# A nanobody against UPF0235 protein A3840_02065

Target, from Alphaproteobacteria: MQASGLILHVRVTPNAGRDAIMGVESRDDGTSVLRVRVAAVPDKGKANAALMALLARALDVPKSSLSLVSGETGRIKALAVKGDADLLAARARALA

Starting nanobody: QVQLQESGGGLVQPGGSLRLSCAASGFKNPIEYMRWYRQAPGEEREFVAFIRRSNGKINYADSVKGRFTISRDNGKNTLYLQMNSLKPEDTAVYFCVAELEPFIYSWGQGTQVTVSS

Predicted structure:
Amino acid sequence: MQASGLILHVRVTPNAGRDAIMGVESRDDGTSVLRVRVAAVPDKGKANAALMALLARALDVPKSSLSLVSGETGRIKALAVKGDADLLAARARALA
Amino acid sequence: QVQLQESGGGLVQPGGSLRLSCAASGFKNPIEYMRWYRQAPGEEREFVAFIRRSNGKINYADSVKGRFTISRDNGKNTLYLQMNSLKPEDTAVYFCVAELEPFIYSWGQGTQVTVSS
């Protein structure tokens, strides 16, 4: 059985001045991503952990509800967010 | 809620063919872009192809051009990928991907394609 939830596509800028959610970026291939800055260095795991902590707080969900499903070493990442898909979509939309 | 279900994966010899399907259900709005991505062992997921609902625009990654054909069933939101002349480097889990809203996506669980002699 599949867990309920959504996948968010984000573009992460590590080594920033502070953690911040910057808004939506449209890409040439018709996709879009949420631009996110994290203060953490781009060392493996540190930037990803900072990203997941920031998004968990912004979405008002436990950090355990988030998992990285793509982009472990890349700047474009796909994050699964477990939970009520309609509620999560509304919360995610508000971040833009 | 939107659900995507891939099927049609399997084991084939080099030069063989497979046809992947993705059935989409539970959507509230028409899905404008549907895509195939793939992920080989130890690699990042990579774009394979997309098809746009409104005008039928299609694009392929260079590595699959001329061998793969993406198509879509009118009115059913069923996505297909016809894969011909398969090579060992096409071995990957293939994912159906739909953008529901800006930056908010649904991904299927994937279907395994293995090309080996």

Numbering is sequential along each chain, with no antibody scheme. All structures and binding effects here are model predictions, not experimental findings.

The site joins a target strand (G5 to H9), a helix (A85 to L95), and the region around V24 and D29 to L34. The binder's CDR3 loop pairs with the strand, while CDR1 and CDR2 reach target D29 to T31. Numbered positions belong to the binder. Each design is built from, and compared with, the best design so far.

## CDR3 along the target strand

Q: Binder I104 packs on target L6, L8 and A92. Binder Y105 pairs backbones with target I7, packs on I7 and H9, and hydrogen-bonds to the S32 backbone. What is the predicted net effect of I to L at position 104 with Y to D at position 105?

A: A net gain in binding, and both substitutions carry forward. L104 packs on target L8 and A89, while D105 keeps the backbone pairing and hydrogen-bonds to H9. Binder V2, K28 and E101 gain helix contacts, suggesting better seating overall.

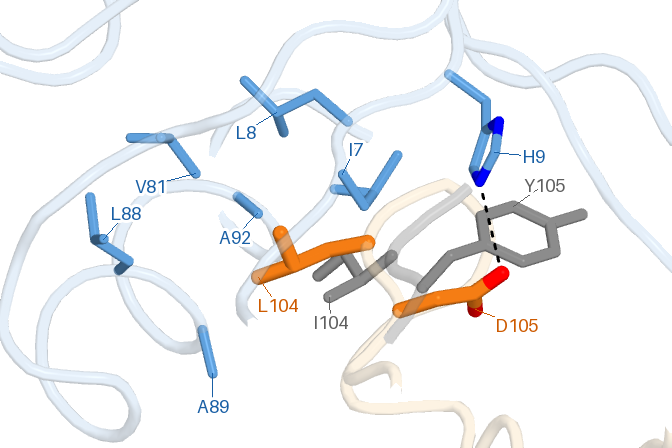
I to L at position 104 and Y to D at position 105 near target I7, L8, H9 and A89, with old side chains gray, new ones orange and target residues blue. The close-ups each come from a single predicted structure, whose polar contacts are dashed; the text follows the consensus of the predictions, so the two can differ.

Q: Binder F50 packs on target D29, and binder D105 bonds to target I7 and H9. How is predicted binding affected by F to Y at position 50 with D to Y at position 105?

A: Negatively. Y50 still touches target D29. Y105 packs on target H9 and T31 and bonds to the S32 backbone, but gives up the side-chain bond to H9, which may be worth more.

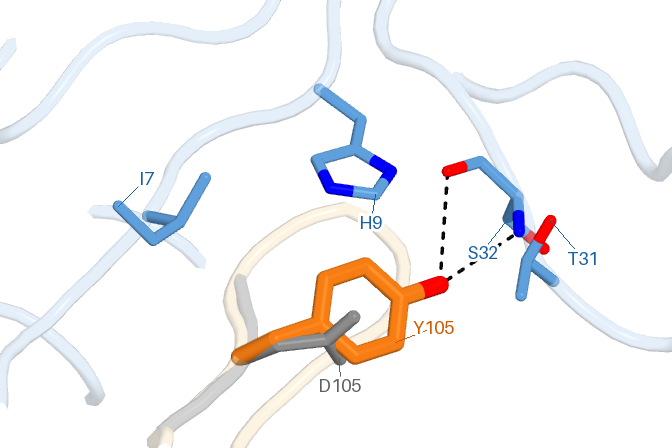
D to Y at position 105, with target I7, H9, T31 and S32.

Q: Binder Y33 rests on target G30, and binder L104 on target L8 and A89. Does Y to S at position 33 with L to V at position 104 tend to improve or spoil modelled binding?

A: It spoils it badly. S33 hardly reaches target G30, and V104 touches L6 and L8 but not A89. Binder V2, K28 and R35 also lose packing, so the smaller side chains may loosen the fit.

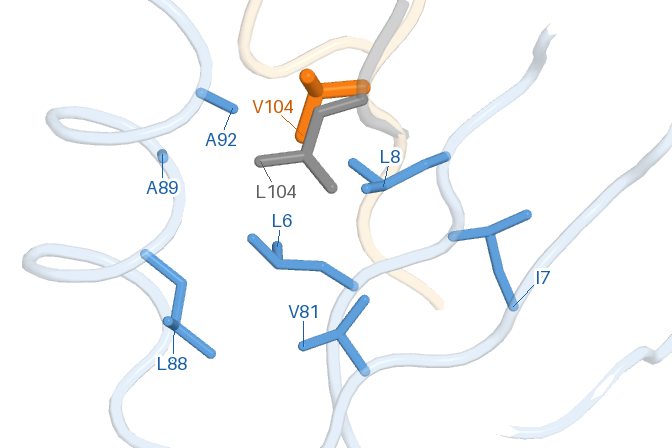
L to V at position 104, with target L6, L8 and A89.

Q: Binder G26 grazes target D86. What is the expected effect of G to A at position 26 with L to V at position 104, the leucine on target L8 and A89?

A: Expected to diminish binding greatly. A26 makes no lasting contact, and V104 touches target L6, L8 and A89. Two large losses with valine suggest that its short, branched shape fits poorly, although it is never tested alone.

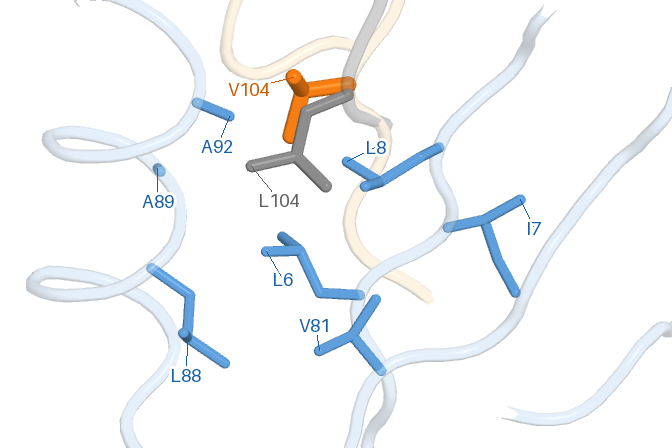
L to V at position 104 among target L6, L8, A89 and A92.

## CDR1 and the contacts flanking CDR3

Q: Binder R35 hydrogen-bonds to the target G30 backbone and packs on T31, while binder S106 skims target G5 and L6. Does R to G at position 35 with S to T at position 106 reduce predicted affinity?

A: Yes, sharply. T106 gains a bond to the target G5 backbone, but G35 has no side chain to replace the arginine's contacts, the likelier cause.

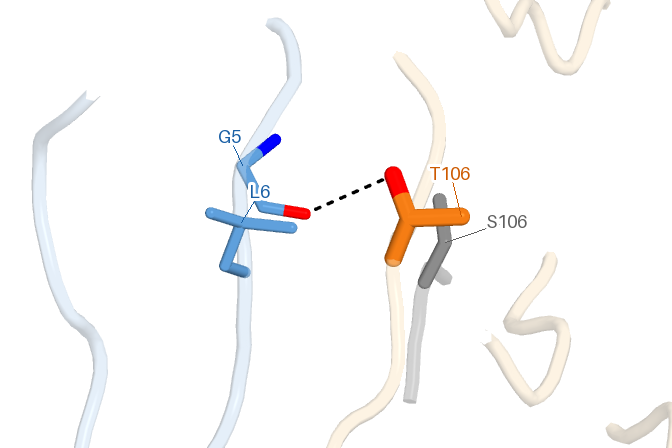
S to T at position 106, with target G5 and L6.

Q: Binder R35 holds target G30 and T31, and binder L104 meets target L8 and A89. Is R to G at position 35 with L to G at position 104 predicted to be affinity-enhancing, affinity-reducing or neutral?

A: Strongly affinity-reducing. No reliable binding arrangement emerges, plausibly because a polar anchor and a hydrophobic one vanish together.

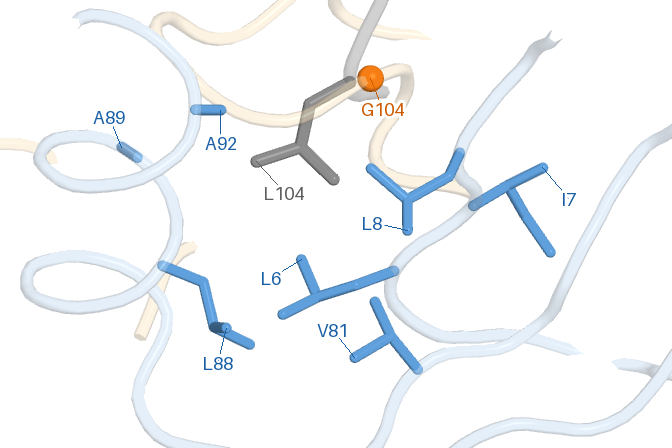
L to G at position 104, laid onto the earlier design's pose near target L8 and A89.

Q: Binder K28 and E101 form salt bridges with target D86 and R93 respectively, and binder P102 brushes target V24 and S32. What is the predicted net effect of K to T at position 28, E to P at position 101 and P to G at position 102?

A: A large net loss, with no dependable placement on the target. Both charges go, and moving the rigid proline while adding a flexible glycine may distort CDR3.

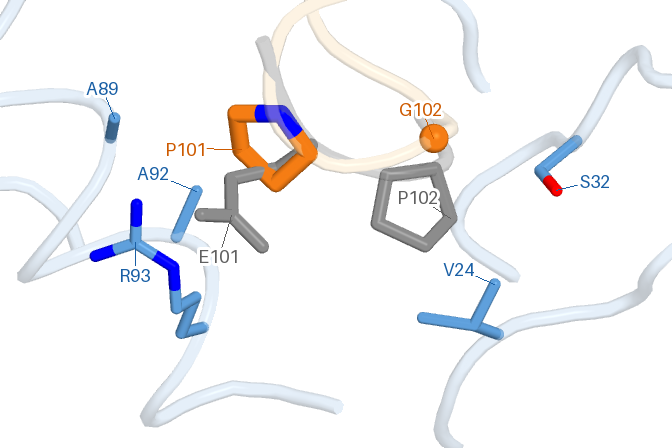
E to P at position 101 and P to G at position 102, with target V24, S32, A89 and R93.

Q: Binder F50 lies on target D29, and binder P102 lightly touches target V24 and S32. How is modelled binding affected by F to Y at position 50 with P to I at position 102?

A: Negatively. Y50 adds target G30, and I102 packs on V24 and S32, so the contacts do not explain the loss. Proline may matter for loop shape, or tyrosine may suit position 50 poorly.

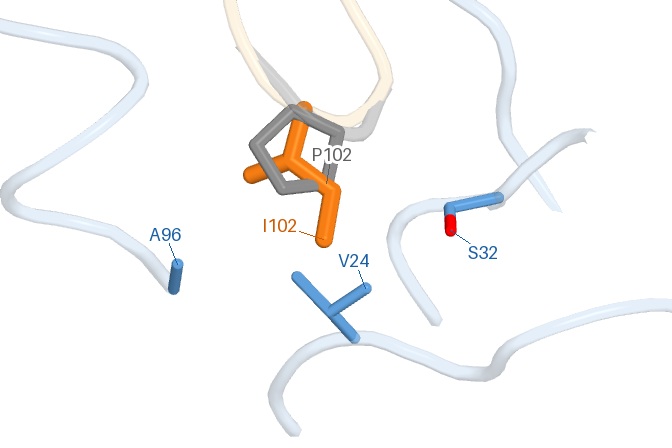
P to I at position 102, with target V24, S32 and A96.

## Between the strand and the helix

Q: Binder L104 touches target L8 and A89, and binder D105 bonds to target I7 and H9. Does L to F at position 104 with D to Y at position 105 tend to improve or spoil predicted binding?

A: It tends to spoil it. F104 spreads across target L6, L8, V81, L88, A89 and A92, while Y105 again drops the side-chain bond to H9. That loss could be responsible, leaving phenylalanine's own effect uncertain.

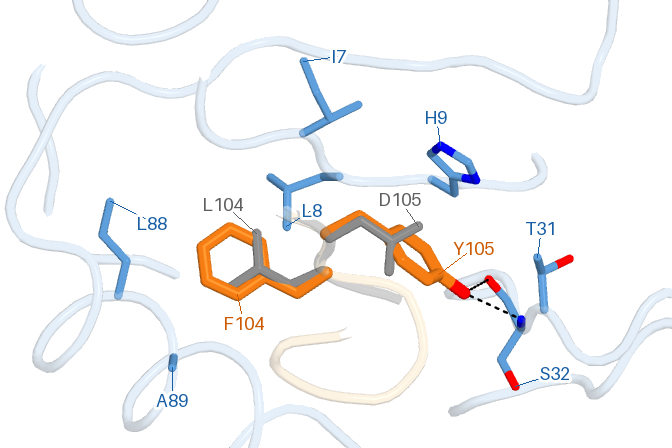
L to F at position 104 and D to Y at position 105, with target L8, H9, T31, L88 and A89.

Q: Binder R35 contacts target G30 and T31, and binder L104 contacts target L8 and A89. What is the expected effect of R to G at position 35 with L to I at position 104?

A: Expected to diminish binding severely, leaving the docking uncertain. The starting design docks with I104, and every design with G35 fares badly, so suspicion falls on losing the arginine.

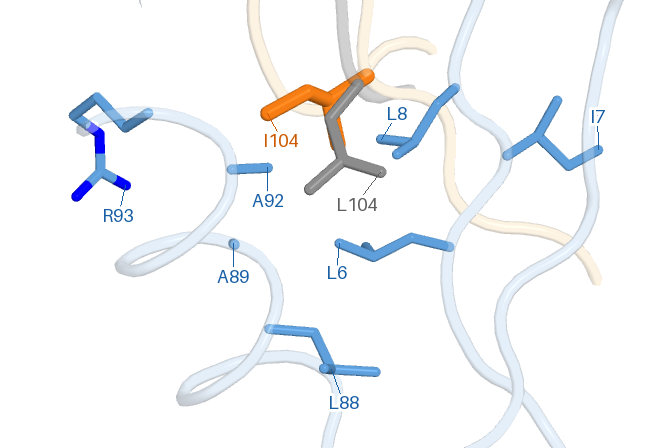
L to I at position 104, with target L6, L8, A89 and A92.

Q: Binder K28 pairs with target D86, while binder E101 pairs with target R93 and packs on A89. Does K to R at position 28 with E to D at position 101 reduce predicted affinity?

A: Yes, greatly. The binder shifts, R28 scarcely meets target D86, and D101 keeps the R93 salt bridge but leaves A89. Preserving charge apparently does not preserve fit.

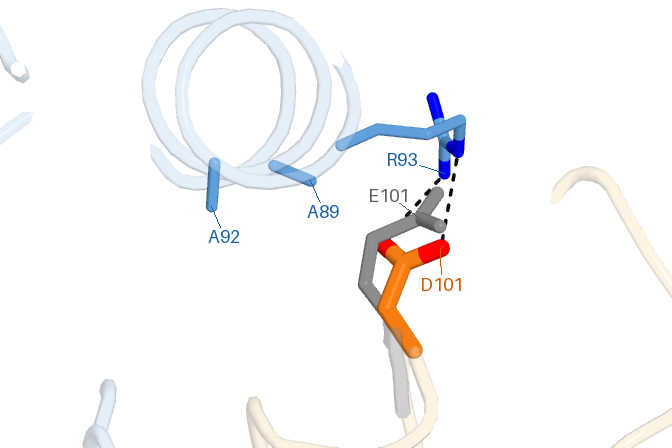
E to D at position 101, with target A89, A92 and R93.

Q: Binder F103 nests among target L8, V24, V33, L34 and A92 and pairs backbones with H9. Binder P102 grazes target V24 and S32, and binder S106 grazes target G5 and L6. How would you classify the predicted effect of P to Y at position 102, F to Y at position 103 and S to L at position 106?

A: Affinity-reducing. Y102 packs on target V24, Y103 adds a bond to the A92 backbone, and L106 packs on G5 and L6. These gains do not explain the result, but losing proline may again disturb the loop.

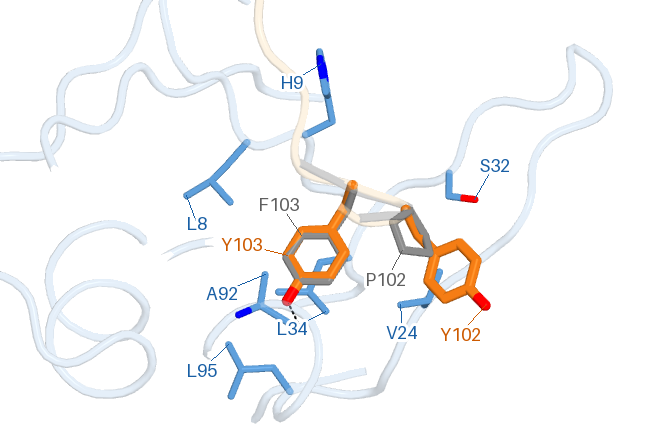
P to Y at position 102 and F to Y at position 103, with target L8, V24, L34 and A92.

Q: Binder P102 brushes target V24 and S32, and binder L104 packs on target L8 and A89. What is the predicted net effect of P to I at position 102 with L to K at position 104?

A: A large net loss, without a convincing bound arrangement. An earlier design docks with I102, so placing lysine's charge in a hydrophobic patch is the likelier problem.

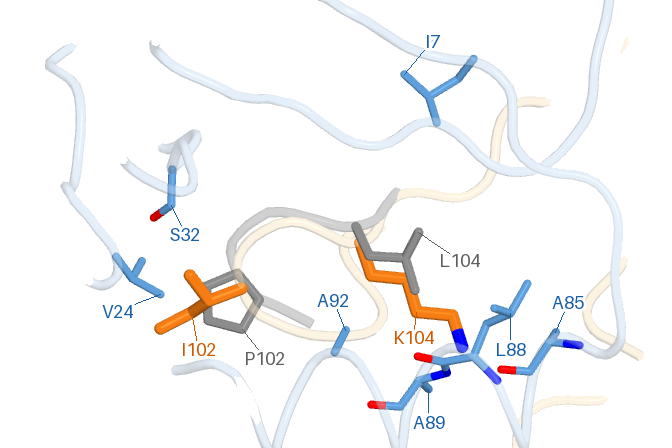
P to I at position 102 and L to K at position 104, laid onto the earlier design's pose near target V24, S32, L88 and A89.

Q: Binder N29 skims target R93, binder E101 forms a salt bridge with it, and binder L104 meets target L8 and A89. How is predicted binding affected by N to K at position 29, E to D at position 101 and L to H at position 104?

A: Very negatively, and the binder's placement is unresolved. K29 may repel target R93, D101 has less reach, and polar H104 may suit its oily surroundings poorly.

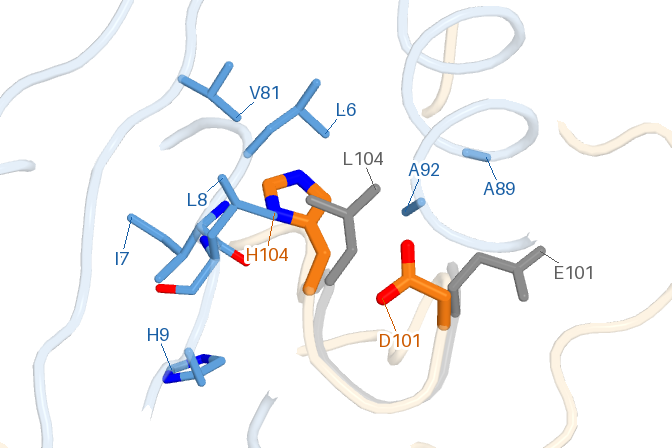
E to D at position 101 and L to H at position 104, laid onto the earlier design's pose near target L8, A89 and A92.

Q: Binder N29 grazes target R93, binder F50 touches target D29, and binder L104 touches target L8 and A89. Does N to R at position 29, with F to R at position 50 and L to W at position 104, tend to improve or spoil modelled binding?

A: It spoils it badly, and no trustworthy complex results. Tryptophan may be too bulky here, though either arginine could contribute.

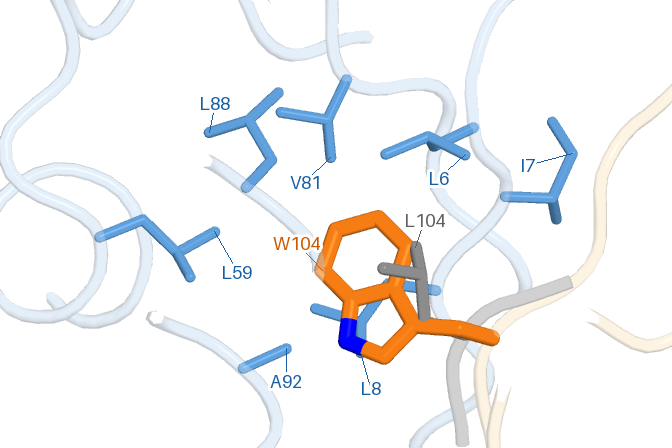
L to W at position 104, with target L6, L8, L88 and A92.

## The hydrophobic pocket and its surroundings

Q: Binder F103 fills the pocket of target L8, V24, V33, L34 and A92, and binder S106 skims target G5 and L6. What is the expected effect of F to Y at position 103 with S to Y at position 106?

A: Expected to enhance binding, and both substitutions carry forward. Y103 keeps the pocket contacts and hydrogen-bonds to the target A92 backbone. Y106 covers target G5 and L6, and binder Q109 gains a bond to target S4. With P102 retained, these additions seem to pay off.

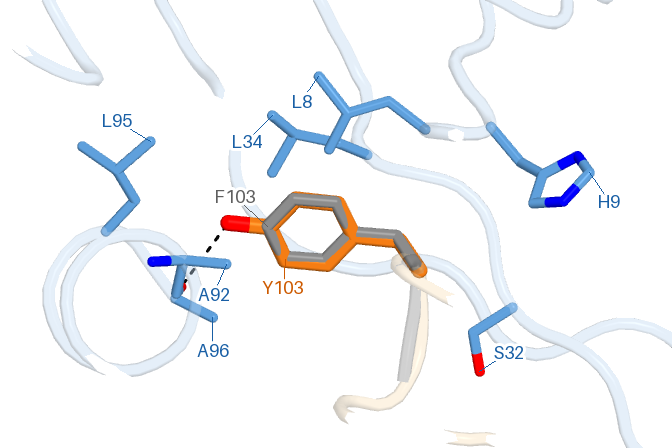
F to Y at position 103, with target L8, H9, L34 and A92.

Q: Binder P30 has no lasting target contact, and binder Y106 packs on target G5 and L6. Does P to S at position 30 with Y to S at position 106 reduce predicted affinity?

A: Yes, it reduces it. S30 also stays clear of the target, and S106 hardly reaches G5 and L6, suggesting that the ring's packing matters.

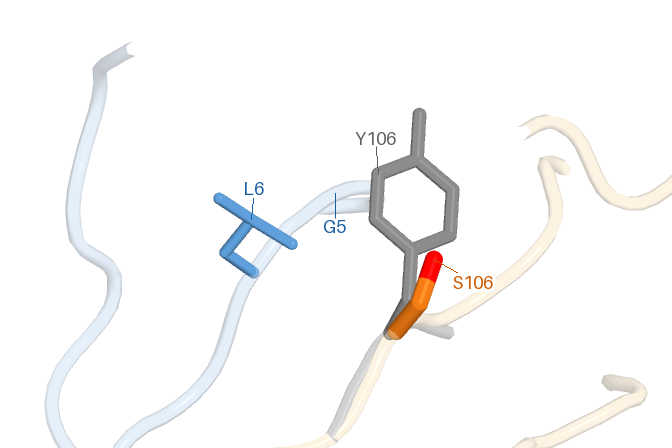
Y to S at position 106, with target G5 and L6.

Q: Binder P30 sits off the interface, while binder E101 packs on target A89, A92 and R93 and forms a salt bridge with R93. How would you classify the predicted effect of P to S at position 30 with E to T at position 101?

A: Roughly neutral, so neither is kept. T101 and binder L100 pack on target A89, and the salt bridge appears dispensable. S30 seems tolerated, which further implicates losing Y106 in the previous design.

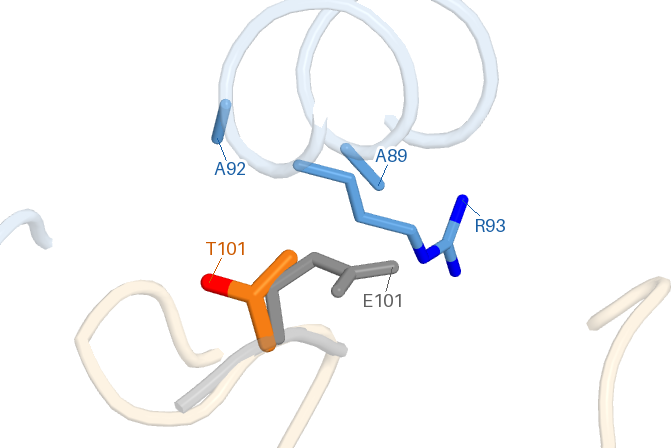
E to T at position 101, with target A89, A92 and R93.

Q: Binder K28 and E101 form salt bridges with target D86 and R93, and binder F50 now only grazes target D29 and G30. What is the predicted net effect of K to S at position 28, F to W at position 50 and E to T at position 101?

A: A net gain in binding, and all three are kept. S28 hydrogen-bonds to target D86, and T101 packs on A89 and R93. W50 packs on target D29 and G30 and bonds to the D29 backbone. T101 appears near neutral in the previous design, so the gain probably involves W50, S28 or both.

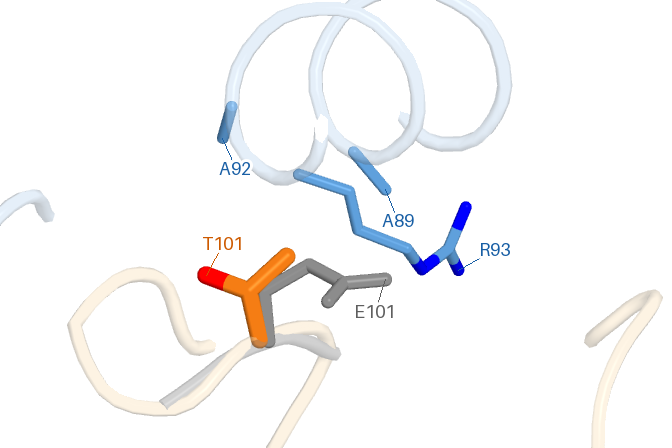
E to T at position 101 beside target A89, A92 and R93.

## What the target wants

This last design is the best overall, with a confidently modelled interface and far better predicted binding than the start.

Final nanobody: QVQLQESGGGLVQPGGSLRLSCAASGFSNPIEYMRWYRQAPGEEREFVAWIRRSNGKINYADSVKGRFTISRDNGKNTLYLQMNSLKPEDTAVYFCVAELTPYLDYWGQGTQVTVSS

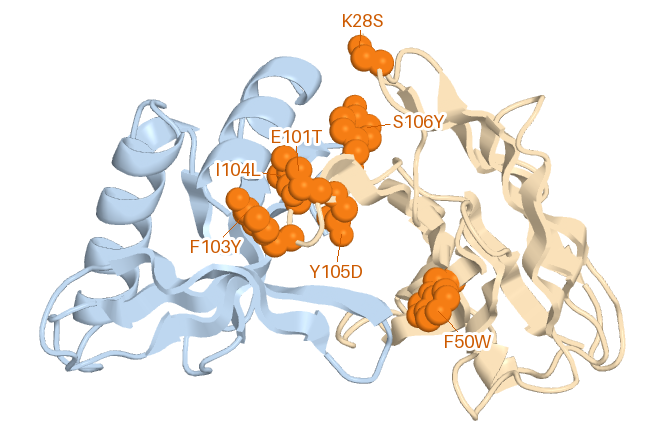
The whole final complex, with the target pale blue, the binder pale orange and side chains that differ from the start as orange spheres.

The predictions favor a CDR3 that pairs backbones with target G5, I7 and H9. Along it, they favor tyrosine at position 103 to fill the hydrophobic pocket and bond to target A92, leucine at position 104 between strand and helix, aspartate at position 105 to bond to target H9, and tyrosine at position 106 over target G5 and L6.

Around that core, they favor keeping binder P102, with binder R35 and W50 bonding to the backbone of target G30 and D29. Small polar residues, binder S28 and T101, can replace the salt bridges to the helix.

The predictions disfavor glycine at position 35, aspartate at position 101, tyrosine at positions 50 and 105, and small, polar, charged or very bulky side chains at position 104. Because substitutions always come in groups, these individual preferences remain inferences.